Scientist: The target is a STAS domain-containing protein from Terrabacter. Its site is a mostly helical surface, with exposed hydrophobic side chains bordered by polar and charged ones.

The target sequence is: MDAHISRGDGVVTVSLAGEIDTYTASEVRQTFDTLSVRADDEVVVDLGEVTFLDSTGIGAILSLHRRVTAAGGRLQLNCSGITLQLMRLMGIDQVIDVVPIAR

The starting design, a 75-residue minibinder, is: SDLDEEIDEFFDKNDPAFQQLIRALVRYQKFLESKEDVPPEDREEFKEKLKELLDEVKEAAEKFRKAIKKIMNQN

The predicted pose of the binder on its target:
Amino acid sequence: MDAHISRGDGVVTVSLAGEIDTYTASEVRQTFDTLSVRADDEVVVDLGEVTFLDSTGIGAILSLHRRVTAAGGRLQLNCSGITLQLMRLMGIDQVIDVVPIAR
Amino acid sequence: SDLDEEIDEFFDKNDPAFQQLIRALVRYQKFLESKEDVPPEDREEFKEKLKELLDEVKEAAEKFRKAIKKIMNQN
């Protein structure tokens, strides 16, 4: 599992790649913990290169949403393919801004 | 917090059901991708099976949709 963070002009982007599962979920949470989220920041989690996402990955994303919201920011998920359909089927798009992206 | 623990417990307890949802969705998508190969005389049968697979996906997703709505919208 690979992660890349960039920040500019009130936008923090976390790009994740590979498999998010029980073995990598702690690395994902650790990456999220390094984010310094300010009021009115937009946090973008890009899942376009994620090849597998299990229930622990869903939990990590929901916990990040709560932390970002508590700091006064907003979370956006960039999703494609199966990941996009999962977010819509589970109703995560009703809680978090889910944006379709091209693969 | 208590809500973070509730989220974690729900997803830990329901990982087998989550994997079943993924499998149902993959079956539906693979079947849908075959539509270009369906001859005209088989199109009605194809549509019936597609609906069955979609209903399986929706059924498997229902517990997650309900739980996420309740957990994330409670105070």

How do they meet?

Colleague: Every structure and effect on binding here is computed rather than measured. From binder helix 1, F11 and F18 cover target S55 and I58, while L21, I22 and L25 gather around target L86. Helix 2 lies against target L89 and M90.

Scientist: In the first step, is L21Q+V57N+R65A likely to harm binding?

Colleague: Yes, it is predicted to be very harmful, and the binder cannot be placed reliably. Polar amides replace hydrophobic side chains facing target L86, L89 and M90, and alanine lacks the reach of R65, which hydrogen-bonds to the target backbone. Any of these could contribute.

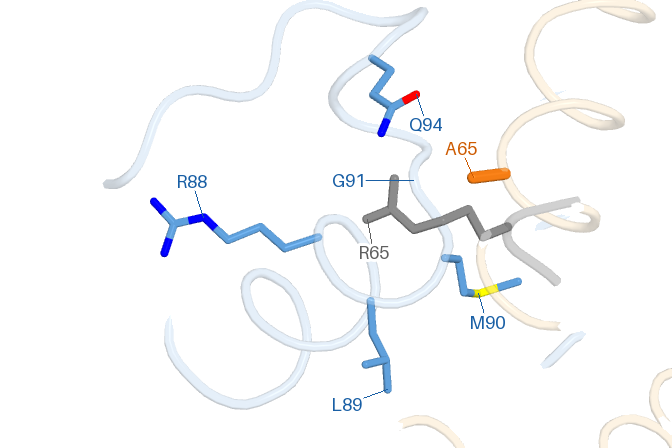
R65A is shown near target R88, L89 and M90, with the old side chain gray, the new one orange and target residues blue. In every panel, a dashed line is a polar contact in that particular model; the text counts only contacts that most of the models share.

Scientist: How would L21F+L25I change the interaction?

Colleague: It likely wouldn't change its predicted strength, so the start remains the running best. In helix 1, F21 keeps target L86 and M90 and adds L89, while I25 gives up target Q85. Both positions stay hydrophobic, which may explain the tolerance.

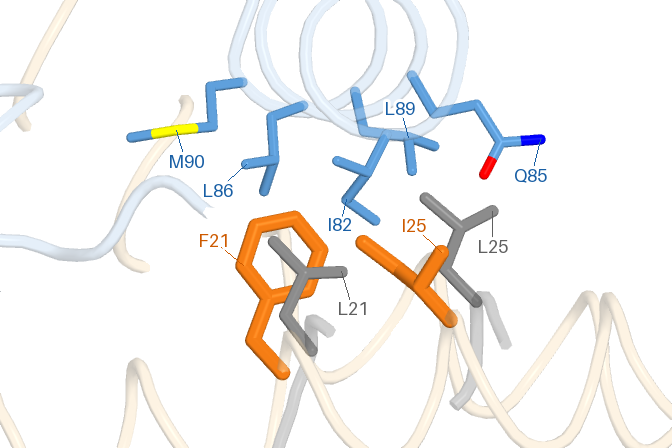
L21F+L25I is shown with target I82, Q85, L86, L89 and M90.

Scientist: Is the I7Y+F11L variant a stronger binder than the running best?

Colleague: No, it is predicted to be much weaker. Y7 still meets target L62, but the smaller L11 no longer does, and binder M72 loses target R66. A new hydrogen bond from binder D4 to target S63 apparently cannot compensate.

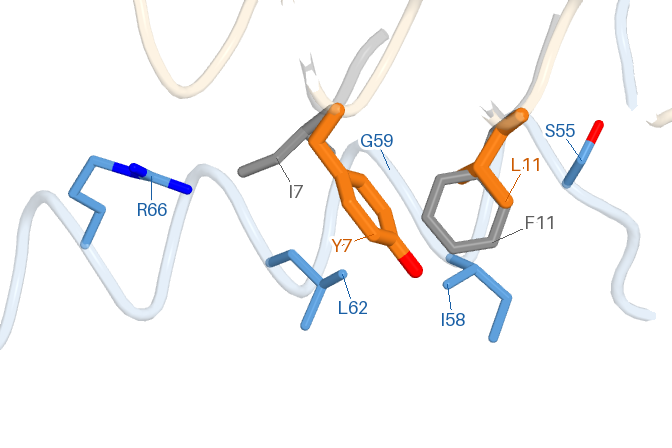
I7Y+F11L is shown with target S55, I58, L62 and R66.

Scientist: Up, down, or flat: binding after I7N+V26S?

Colleague: Sharply down, in the prediction. Polar N7 loses isoleucine's contact with target L62, and binder M72 again leaves target R66. Position 26 has no lasting contact either way, so I suspect position 7, though it isn't isolated.

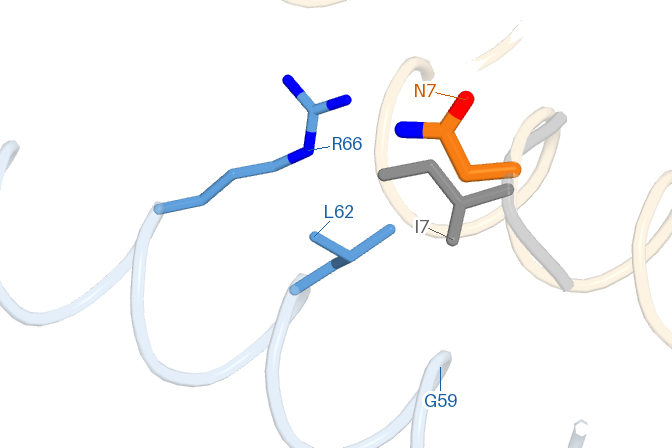
I7N is shown with target G59, L62 and R66.

Scientist: Does Q19R+L21A+I22T improve complementarity at the interface?

Colleague: No, modelled binding worsens greatly. L21 and I22 rest against target L86, whereas A21 and T22 only graze the target, and R19 finds no steady partner. The smaller side chains probably leave the hydrophobic patch poorly covered.

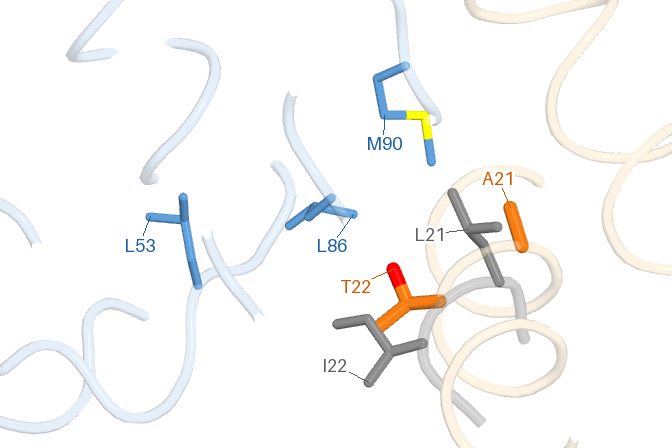
L21A+I22T is shown with target L53, L86 and M90.

Scientist: Is F11T+I22L+V57I likely to be harmful?

Colleague: Yes, severely so by prediction, with no dependable bound arrangement. Two swaps are conservative, so my guess is that small threonine cannot replace the F11 ring against target I58 and L62.

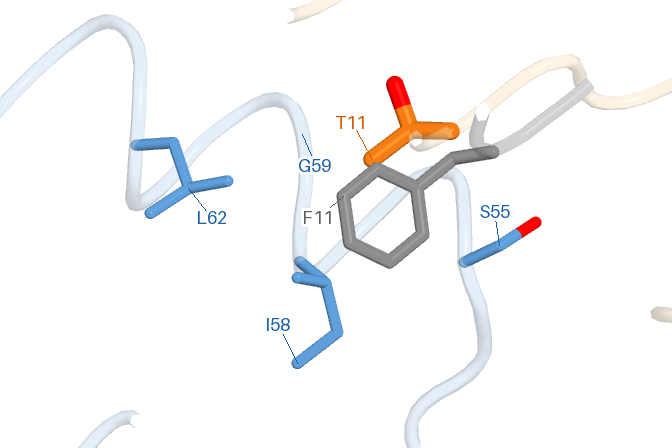
F11T is shown with target S55, I58, G59 and L62.

Scientist: What would F11Y+L21V+F64Y do to the interaction?

Colleague: It is expected to weaken it greatly, and the binder's placement becomes uncertain. Both tyrosines bring hydroxyls to largely hydrophobic contacts, where burying them may be costly, while valine shortens the reach toward target L86 and M90.

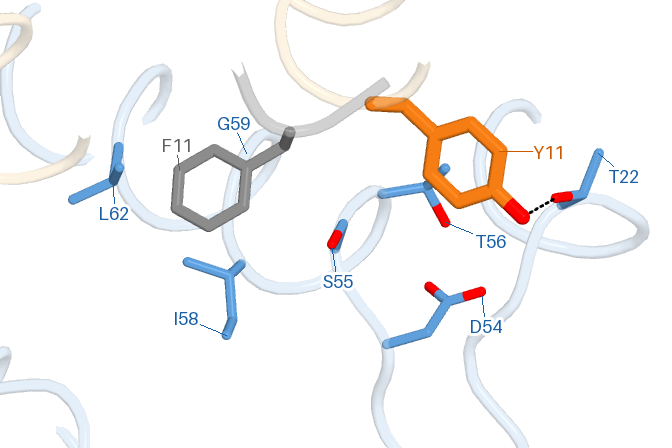
F11Y is shown with target D54, S55, I58 and L62.

Scientist: Does F11Q+A61L+F64K bind more strongly than the running best?

Colleague: No, it is predicted to bind far more weakly. Q11 shifts to target T56 and G59, and binder F10 takes over the old F11 contacts. The salt bridge from binder D8 to target R29 disappears, and K64 brings charge beside target M90. This suggests a less favorable seating.

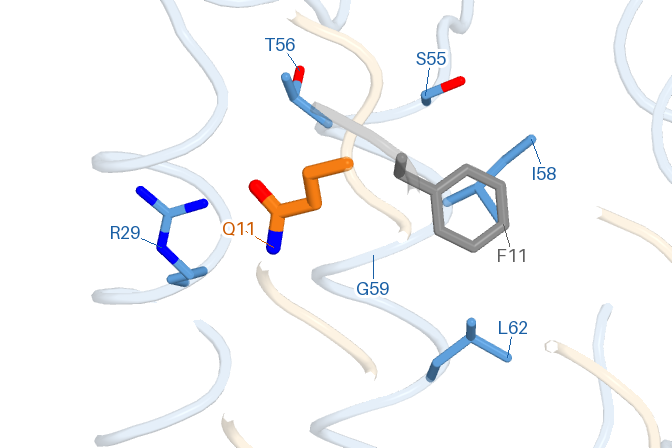
F11Q is shown with target R29, S55, T56, I58, G59 and L62.

Scientist: Is binding up, down, or flat after E48A+V57A?

Colleague: Up, as predicted binding goes, and this becomes the running best. Both mutations lie in helix 2. Position 48 makes no steady target contact, and A57 only brushes target L89, where valine sits snugly. The contacts don't explain the gain, though alanine's preference for helices might.

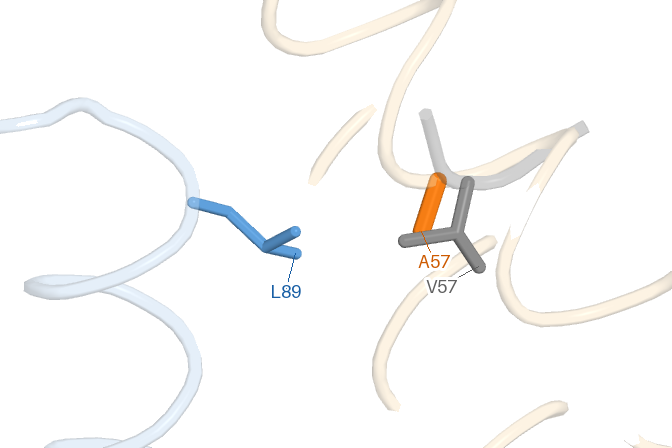
V57A is shown with target L89.

Scientist: With those alanines carried forward, does F11M+R65L improve complementarity?

Colleague: No, computed binding is about unchanged, and neither is kept. M11 retains target S55 and I58 but loses L62 and M90. L65 gives up the hydrogen bonds to target R88 and L89, yet touches target M90 and bonds to it backbone to backbone. Hydrophobic substitutes seem adequate here.

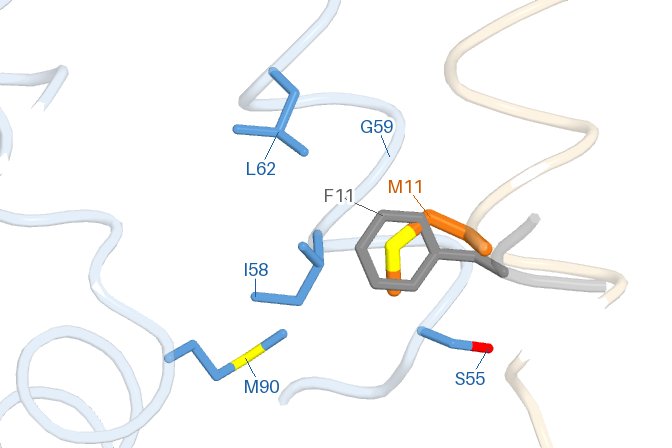
F11M is shown with target S55, I58, L62 and M90.

Scientist: Is K58D+R65W likely to hurt binding?

Colleague: Yes, the predicted loss is large. D58 gains contact with target L89, while W65 lies on target M90 and G91 without arginine's hydrogen bonds. Leucine also loses those bonds and is tolerated, so tryptophan's bulk or the charge reversal at 58 seems the likelier cause.

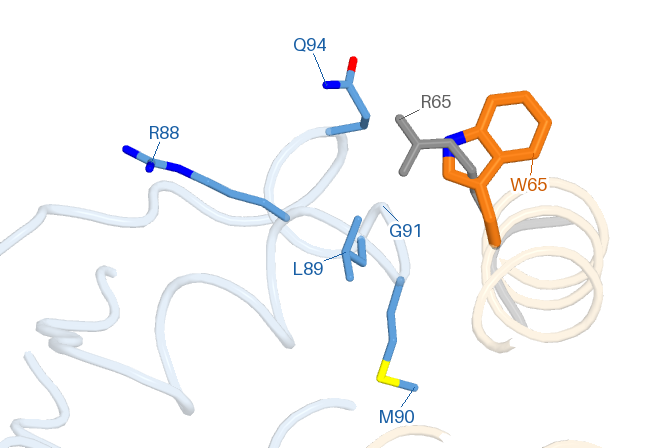
R65W is shown with target R88, L89, M90 and G91.

Scientist: How would D8N+V26R alter the interaction?

Colleague: Hardly at all in predicted strength, so the running best stands. Neutral N8 loses the salt bridge to target R29, while R26 settles against target I82. The effects may cancel, or both may be small.

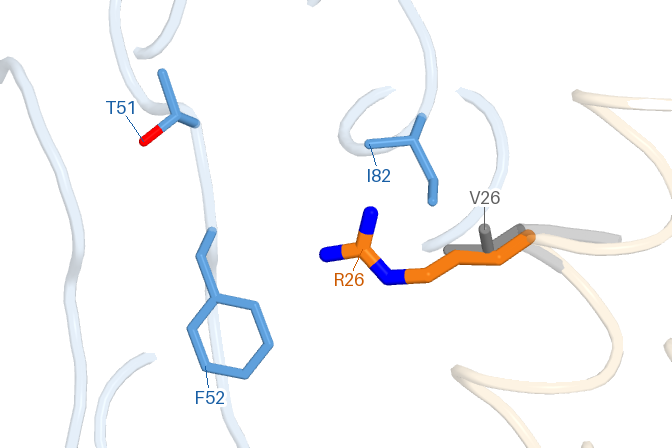
V26R is shown with target T51, F52 and I82.

Scientist: Is Q19M+A61E+F64Y a stronger binder than the running best?

Colleague: No, it is modelled as far weaker, with no trustworthy placement. Binder A61 and F64 face target L89 and M90, which probably offer little to a carboxylate or hydroxyl. Q19 is only peripheral.

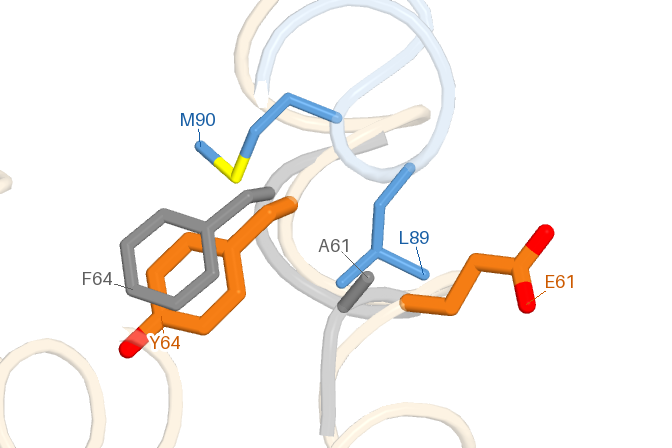
A61E+F64Y is shown with target L89 and M90.

Scientist: Up, down, or flat after F18Y+Q29R+M72Q?

Colleague: Predicted binding is up, making this the running best. Y18 loses target L86 but keeps its other contacts and hydrogen-bonds to the backbone of target L53, in a loop. Binder R29 spreads over target G81, I82 and Q85, bonding to Q85. Q72 retains methionine's neighbors and bonds to target H65. Each finds a polar partner, so none can take sole credit.

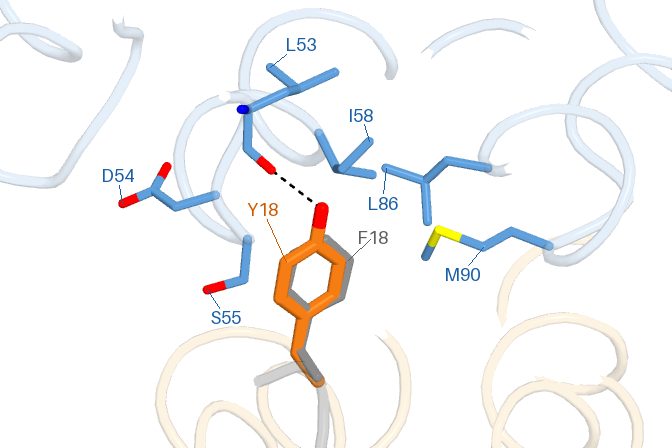
F18Y is shown with target L53, D54, S55, I58, L86 and M90.

Scientist: Building on that, does F11L+E62A+Q72M improve the fit?

Colleague: No, expected binding is about the same, and these are not kept. L11 touches only target I58, M72 loses the hydrogen bond to target H65, and binder position 62 stays out of contact. The thinner contacts don't explain why the result holds.

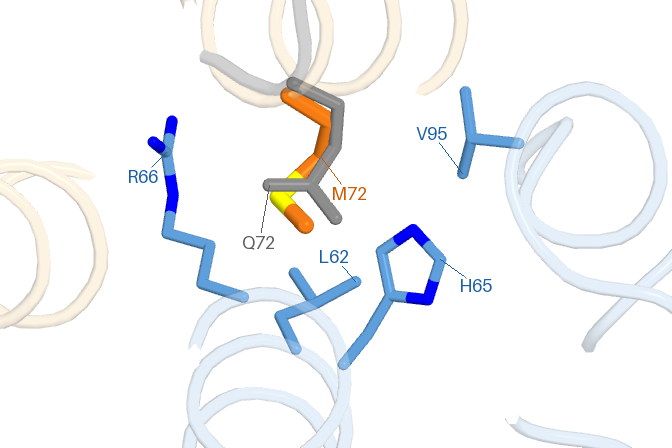
Q72M is shown with target L62, H65, R66 and V95.

Scientist: Is L3T+L21F+Y28F likely to be harmful?

Colleague: Yes, it is predicted to be very harmful, leaving no reliable pose. Beforehand, L3 leans on target R66 and Y28 skims target Q85. F21 is tolerated earlier alongside I25, so its bulk may suit only some surroundings, or the other mutations may be responsible.

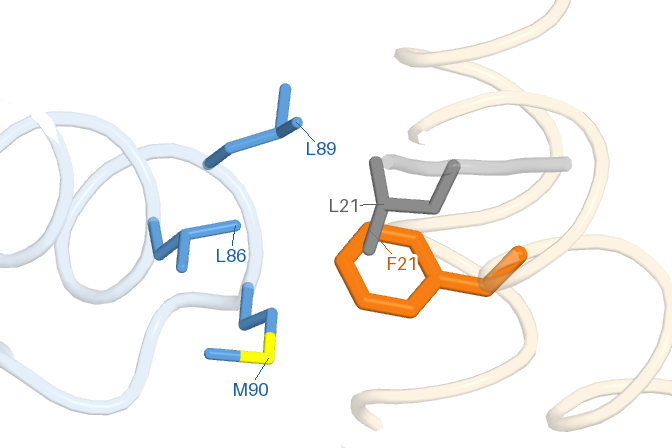
L21F is shown with target L86, L89 and M90.

Scientist: How would F11L+L21F change the interaction?

Colleague: It would weaken it greatly, by prediction, and the new contacts are uncertain. Each mutation appears in a neutral variant, but shrinking the side chain at target I58 while enlarging the one at target L86 may unseat helix 1.

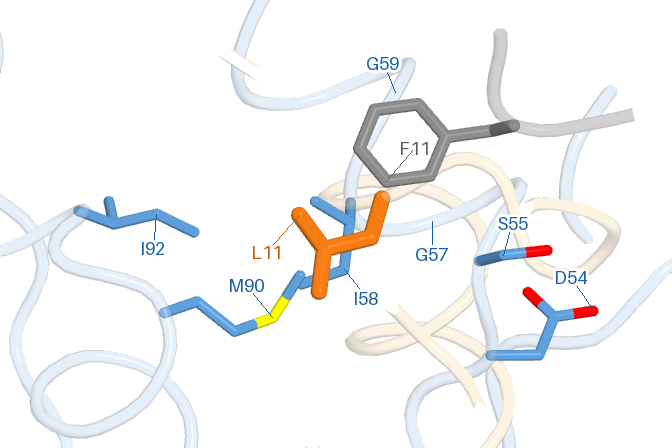
F11L is laid onto the earlier design's pose, near target S55, I58, G59 and M90.

Scientist: Is D8E+Y18K+Q72H stronger than the running best?

Colleague: No, it is predicted to be much weaker, without a convincing bound arrangement. Lysine replaces the ring that covers target I58 and M90 with a flexible, charged chain. That is a plausible cause, though E8 and H72 could also disturb polar contacts.

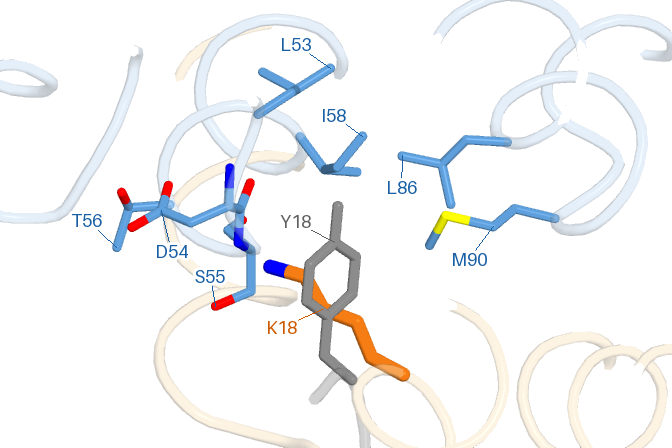
Y18K is laid onto the earlier design's pose, near target L53, D54, I58 and M90.

Scientist: Which design comes out best overall?

Colleague: The one carrying F18Y+Q29R+E48A+V57A+M72Q, which has a confidently modelled interface and is predicted to bind better than the start.

Its sequence is: SDLDEEIDEFFDKNDPAYQQLIRALVRYRKFLESKEDVPPEDREEFKAKLKELLDEAKEAAEKFRKAIKKIQNQN

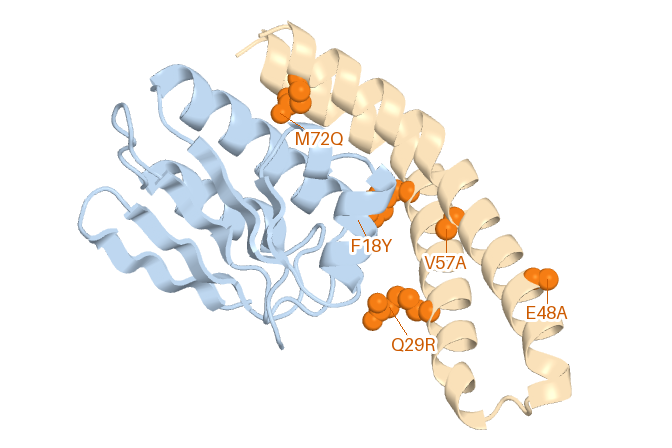
The final complex shows the target in pale blue and the binder in pale orange, with side chains that differ from the start as orange spheres.

Scientist: What does this target want from a binder?

Colleague: The predictions favor a hydrophobic center. Binder I7 and F11 cover target L62, binder L21, I22 and L25 surround target L86, and binder A57, A61, F64 and I68 line target L89 and M90. Position 11 accepts methionine or leucine in some combinations.

Around that center, they favor side chains that both pack and hydrogen-bond: binder Y18 to the target L53 backbone, binder R29 to target Q85, and binder Q72 to target H65, which improve the design as a set. Binder R65 and D8 add polar contacts that appear replaceable.

They disfavor combinations that put polar or charged groups at binder positions 7, 11, 21, 61 or 64, shrink 21 and 22, or remove the ring at 18. They also caution against combining separately tolerated mutations, such as F11L and L21F, without checking the pair.